Substitutions in a nanobody against a biotin carboxyl carrier protein

The target is the biotin carboxyl carrier protein subunit of acetyl-CoA carboxylase from Acidobacteriota, or possibly one domain of it.

Target sequence: MAVVRAEMAGKVLEVCVAEGDAVGEDQDLVIIESMKMQIPVGSPEEGTVKKVFVAPDQFLNEGDPIVELA

Starting nanobody, numbered sequentially along the chain: QVQLVESGGGLVQAGGSLRLSCAASGRTSGILAMGWFRQAPGKERESVAAIRSSSGSAHYADSVKGRFTISRDNSKNTVYLQMNSLKPEDTAVYYCAAVVRVSEYSPEIEQYWGQGTQVTVSS

The two are predicted to dock like this:
Amino acid sequence: MAVVRAEMAGKVLEVCVAEGDAVGEDQDLVIIESMKMQIPVGSPEEGTVKKVFVAPDQFLNEGDPIVELA
Amino acid sequence: QVQLVESGGGLVQAGGSLRLSCAASGRTSGILAMGWFRQAPGKERESVAAIRSSSGSAHYADSVKGRFTISRDNSKNTVYLQMNSLKPEDTAVYYCAAVVRVSEYSPEIEQYWGQGTQVTVSS
Repeated sequence: MAVVRAEMAGKVLEVCVAEGDAVGEDQDLVIIESMKMQIPVGSPEEGTVKKVFVAPDQFLNEGDPIVELA
Repeated sequence: QVQLVESGGGLVQAGGSLRLSCAASGRTSGILAMGWFRQAPGKERESVAAIRSSSGSAHYADSVKGRFTISRDNSKNTVYLQMNSLKPEDTAVYYCAAVVRVSEYSPEIEQYWGQGTQVTVSS
């Protein structure tokens, strides 16, 4: 039901989920590197991963889509 | 416009524990994440742990997982690093850092550092 978007610019270090995965609130979706800090992006709610928009080494801007939940 | 002050470093024997604190002041509402880095003599500064301001989610370097825990106080302006089962290889200057949004109308971010606190683990 929701698209999780980047809060800040950074590089994707790790994609922690795949399409079809069930996730809980605060479960890691991706790890990003921003200013050399390795910052987790957790799910804002429980759901099922419908789409993953990002890949390792991809650069993100604020607002870029990361994951769509159903 | 953000100041970070670390405390809690010191000398401890292997297997011991220390708790580091980092207090943020200034324009703290713009902080997006806070974390800890460390730098041992002759090595590059490396990330240790980070905590996301919006959710409290934490990430750790593999070398410290299970031994270190990052947390924050109710105000979210102070973060802690609980370091357990310390090893001599954890000896380093530990730095607090914050990633901060420059303004609410800009996607630009910047980083602030504390002065560092020495942690020495004797064998």

All structures and effects described here come from computation, and none has been measured by experiment.

The first mutant is Ser57Leu/Ala58Thr/Tyr105Asp. In the binder's CDR2, Ser57 rests on target Pro40 and Ala58 grazes it, while Tyr105 in CDR3 makes no lasting contact. The predicted verdict is a gain, and this becomes the parent sequence, on which further substitutions are made. Leu57 reaches target Asp26 and Gly42 as well as Pro40, and the other two positions add no contacts. Broader packing by leucine is the likely reason, though it is not tested alone.

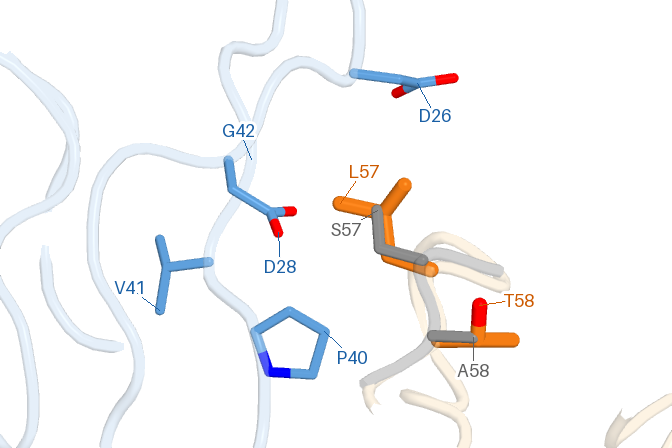
Ser57Leu/Ala58Thr near target Asp26, Pro40 and Gly42, with old side chains gray, new ones orange and target residues blue. These views use one predicted model apiece and draw its polar contacts as dashes; the text counts only contacts that most of the models share.

Leu32Phe/Leu57Ile changes a CDR1 leucine lying against target Glu7 and Met8, along with the leucine just introduced. The model shows a large regression from the parent sequence. No reliable bound arrangement emerges, so crowding by the phenyl ring is only a guess.

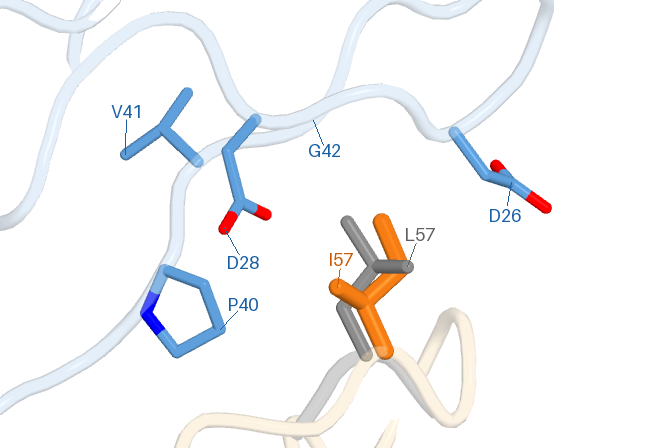
Leu57Ile beside target Asp26, Pro40 and Gly42.

Next comes Arg52Lys/His59Tyr/Val99Ala. In CDR2, Arg52 forms a salt bridge with target Glu7, touches Ile39 and hydrogen bonds to the Pro40 backbone. Binder His59 lies against target Ile31, Gln38 and Pro40, with a hydrogen bond to Gln38, and Val99 in CDR3 meets target Met35 and Met37. Under these substitutions, predicted binding is far worse. The nanobody cannot be placed with confidence, perhaps because three contact points are disturbed at once.

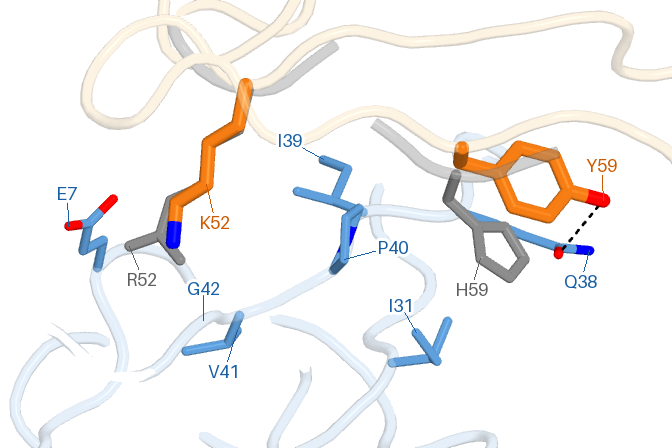
Arg52Lys/His59Tyr among target Glu7, Ile31, Gln38 and Pro40.

Pro107Arg replaces a CDR3 proline that only brushes target Glu62. The mutant's modelled grip is about as tight as before, and the parent sequence stays. Arg107 settles against Glu62 without forming a salt bridge, which may be why the opposite charge brings no benefit.

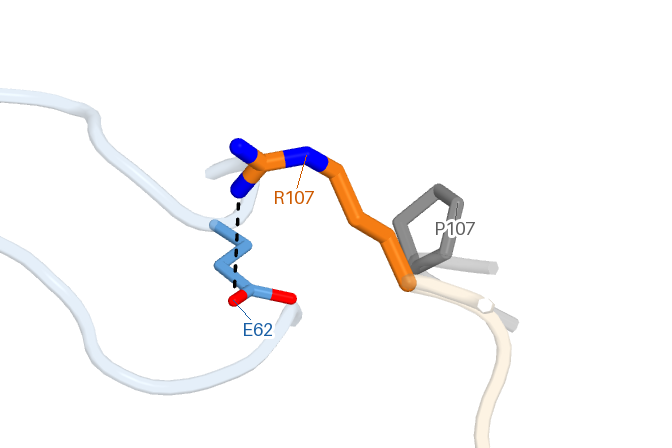
Pro107Arg next to target Glu62.

Gly35Tyr/Leu57His/Gln111Glu alters all three binder loops. Gly35 in CDR1 just reaches target Met37, Leu57 covers the patch around target Pro40, and Gln111 in CDR3 leans on target Met35 and hydrogen bonds to its backbone. Once these substitutions are made, the computed interaction is severely undermined. There is no dependable structure to inspect, but tyrosine may not fit in the space left by a glycine.

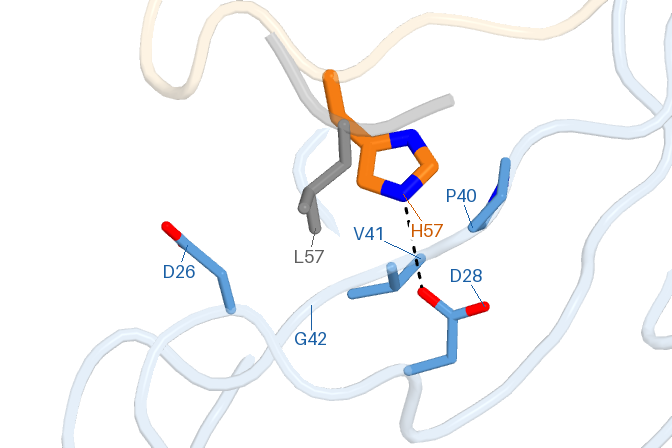
Leu57His beside target Asp26, Pro40 and Gly42.

Leu57Asn/Thr58Tyr/Ala98Gly changes the two CDR2 residues over target Pro40 and a CDR3 alanine at the edge of target Met37. The predicted verdict is a heavy loss. Asn57 still touches Pro40 and hydrogen bonds to target Asp28 and the Asp26 backbone, while Tyr58 and Gly98 make only glancing contact. The new bonds may not repay the cost of taking polar groups out of water, and glycine may loosen CDR3.

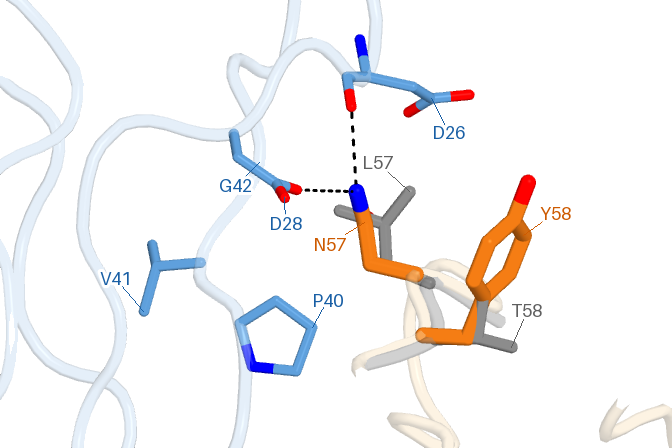
Leu57Asn/Thr58Tyr near target Asp26, Asp28 and Pro40.

Val99Ile adds one carbon to the CDR3 side chain that meets target Met35 and Met37. The model shows an improvement, and the mutant becomes the parent sequence. Ile99 contacts target Met8, Ser34 and Met37, and binder Pro107 now rests on target Glu62. This single substitution earns the credit, probably by filling a methionine-lined hollow more completely.

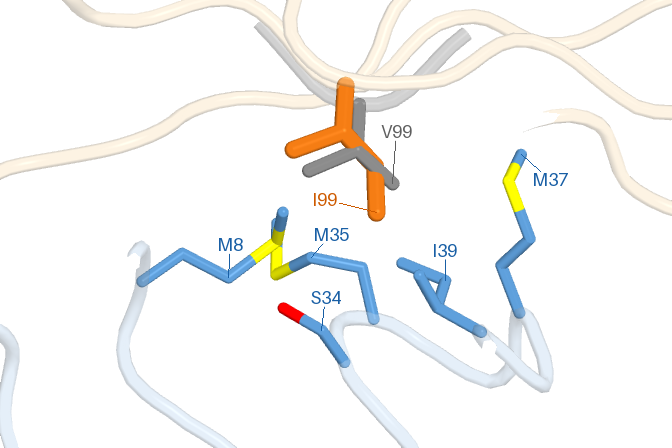
Val99Ile among target Met8, Ser34, Met35 and Met37.

In Ala50His/Thr58Leu/Gln111Ile, the CDR2 alanine sits against target Met37, the threonine skims target Pro40, and the glutamine holds the target Met35 backbone. Under these substitutions, binding is expected to be far worse. The model finds no convincing complex. Histidine may crowd Met37, and an isoleucine side chain cannot supply glutamine's hydrogen bond.

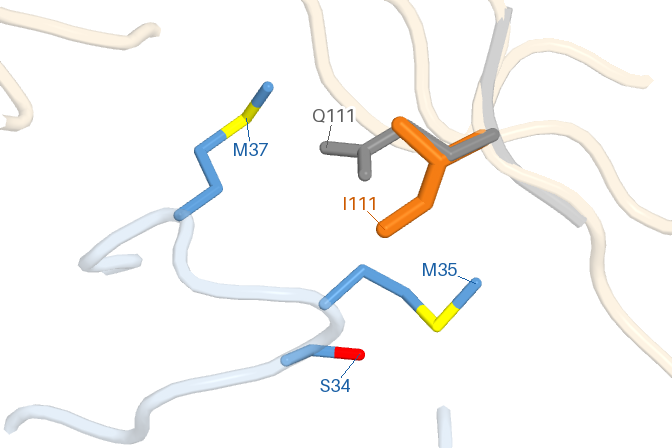
Gln111Ile, overlaid on the parent structure, near target Ser34, Met35 and Met37.

Leu57Ser/Ile99Val restores two starting residues. In the parent sequence, Leu57 touches target Asp26 and Pro40, and Ile99 touches target Met8, Ser34 and Met37. The mutant's predicted grip is looser than before. Ser57 keeps only Pro40, Val99 returns to target Met35 and Met37, and binder Arg52 loses its packing against target Glu7. The smaller side chains presumably bury less surface.

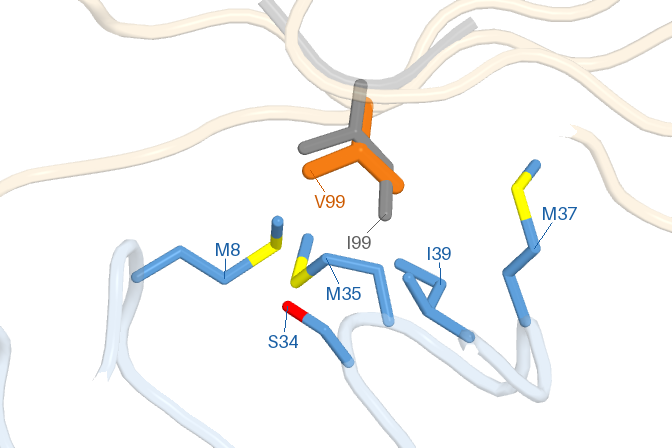
Ile99Val among target Met8, Ser34, Met35 and Met37.

Met34Arg puts a charge at a CDR1 position that scarcely reaches target Met37. Once it is made, the modelled interaction is essentially preserved, and the substitution is not kept. Arg34 is just as marginal a contact, suggesting that this side chain has little part in the interface.

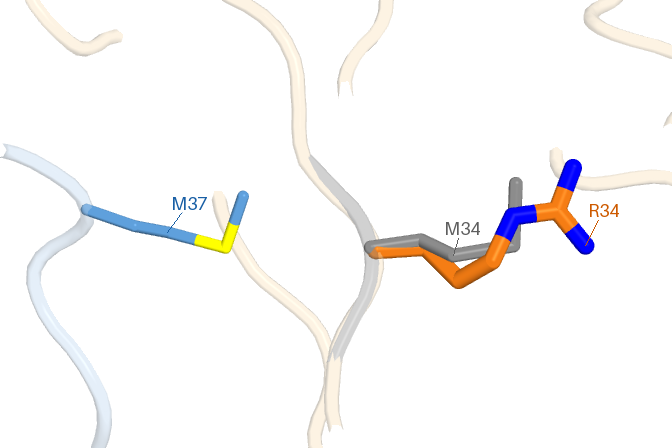
Met34Arg near target Met37.

Arg52Met/Gln111Met replaces two polar binder residues, the arginine paired with target Glu7 and the glutamine bonded to the target Met35 backbone. The predicted verdict is a gain, and both enter the parent sequence. Met52 lies against target Met8, Ile39 and Pro40, and Met111 against target Met35 and Met37. The old polar bonds go, as do binder Ala33's packing on target Ile39 and binder Ser47's hydrogen bond to target Gln38. Flexible nonpolar chains seem to suit this greasy surface enough to compensate, though their separate shares are unknown.

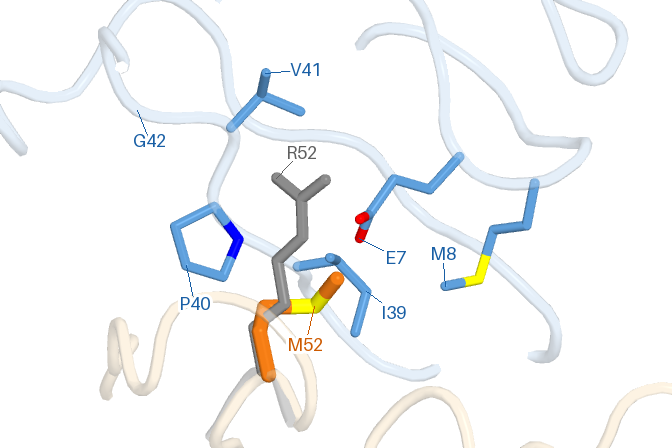
Arg52Met among target Glu7, Met8, Ile39 and Pro40.

Leu57Glu/Thr58Val/Arg101His changes the CDR2 pair near target Asp26 and Pro40, plus a CDR3 arginine that forms a salt bridge with target Glu62 and hydrogen bonds to the Glu7 backbone. The model shows a steep regression from the parent sequence. No trustworthy complex results. Glutamate may be repelled by Asp26, and the shorter, mostly neutral histidine probably cannot stand in for arginine.

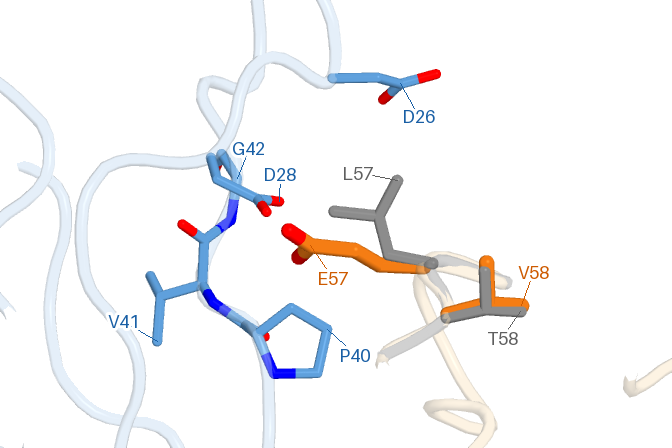
Leu57Glu/Thr58Val, overlaid on the parent structure, near target Asp26, Asp28 and Pro40.

Leu57Ile/Thr58Ser/Arg101Tyr revisits the same three binder positions, with the same contacts at stake. Under these substitutions, computed binding is far worse. Ile57 covers target Asp26, Pro40 and Gly42, and Ser58 stays peripheral. Tyr101 touches and hydrogen bonds to target Glu62, but the salt bridge and the bond to the Glu7 backbone are gone. Losing the arginine is therefore the likeliest cause, although it is not isolated.

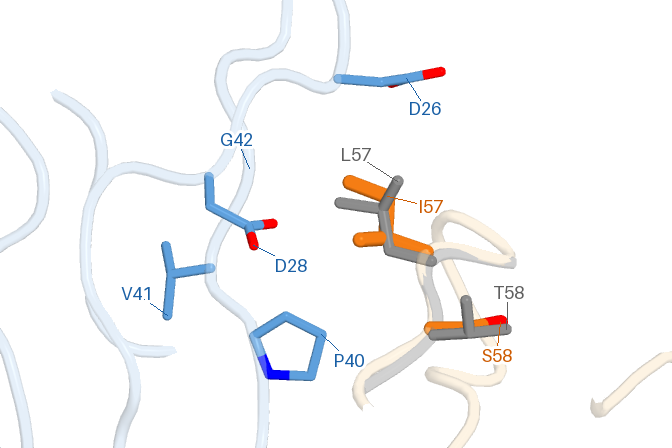
Leu57Ile/Thr58Ser beside target Asp26, Pro40 and Gly42.

Thr58Leu/Ala97Trp enlarges residues in CDR2 and CDR3 that lightly touch target Pro40 and Met37, respectively. The mutant's predicted grip is much looser than before. Leu58 adds little, while Trp97 presses on target Met37 and Ile39, and binder Ser47 gains contacts with Met37 and the Gln38 backbone. However, binder Phe37, Ala50 and Ser54 lose their respective contacts with target Lys36, Met37 and Glu7. The bulky indole appears to shift the target out of its seat.

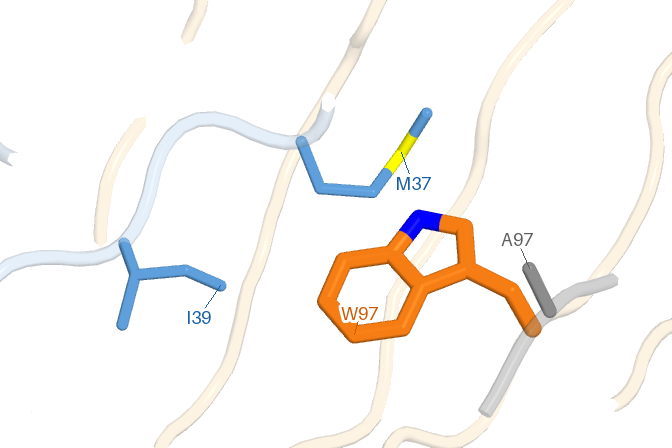
Ala97Trp next to target Met37 and Ile39.

Ala33Leu/Arg101Asn/Ile109Phe replaces a CDR1 alanine bordering target Met37 and Ile39, the arginine linking target Glu7 and Glu62, and a CDR3 isoleucine on target Met35. Once these substitutions are made, the predicted interaction is greatly weakened. The placement is too uncertain to give contacts, but asparagine cannot form the salt bridge, and the two larger side chains may crowd the methionines.

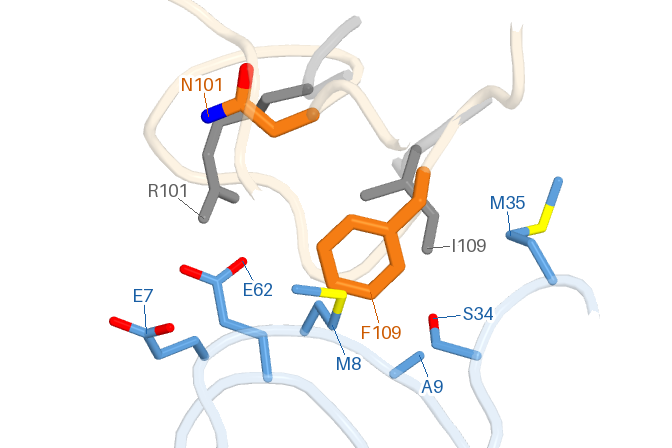
Arg101Asn/Ile109Phe, overlaid on the parent structure, near target Glu7, Met35 and Glu62.

Leu57Ser/Ile99Val/Pro107Asp shortens the binder side chains at the target's Pro40 patch and methionine hollow, and replaces the proline resting on target Glu62. The predicted verdict is a large loss. Ser57 gives up target Asp26, Val99 gives up target Met8 and Ser34, and binder Met52 trades target Pro40 for Glu7. Asp107 brings a negative charge close to Glu62. Repulsion plausibly adds to the cost of the two reversions, though their earlier test used a different parent sequence.

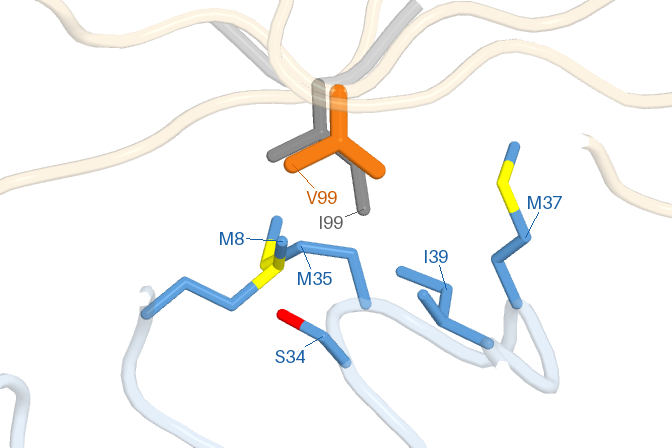
Ile99Val beside target Met8, Ser34, Met35 and Met37.

The best design carries Arg52Met/Ser57Leu/Ala58Thr/Val99Ile/Tyr105Asp/Gln111Met. It is predicted to bind far better than the starting nanobody, and its interface is modelled with confidence.

Final sequence: QVQLVESGGGLVQAGGSLRLSCAASGRTSGILAMGWFRQAPGKERESVAAIMSSSGLTHYADSVKGRFTISRDNSKNTVYLQMNSLKPEDTAVYYCAAIVRVSEDSPEIEMYWGQGTQVTVSS

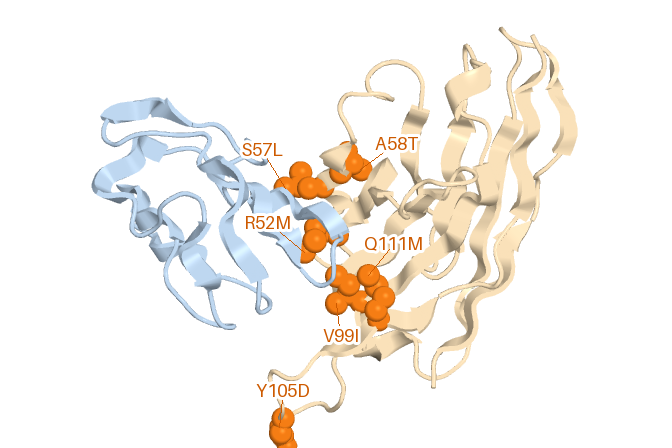
The final complex, with the target pale blue, the binder pale orange and side chains that differ from the start as orange spheres.

The predictions favor a binder that covers target Met8, Met35, Met37, Ile39 and Pro40 with medium-sized nonpolar side chains. Isoleucine at binder position 99 has the clearest support, while Met52, Met111 and Leu57 are supported only in combinations. Binder Leu32, Ala50, Ile109 and framework Phe37 complete this surface. Around it, the favored design keeps a few polar anchors: Arg101 to target Glu62 and the Glu7 backbone, Ser54 to target Glu7, and His59 to target Gln38.

The predictions disfavor mutants that replace binder Arg101, put bulky residues at the small binder positions 33, 35, 50 or 97 around target Met37, or place acids at binder positions 57 or 107, near the target's own carboxylates. Each of these warnings comes from several substitutions made together, so the blame on any one position remains an inference.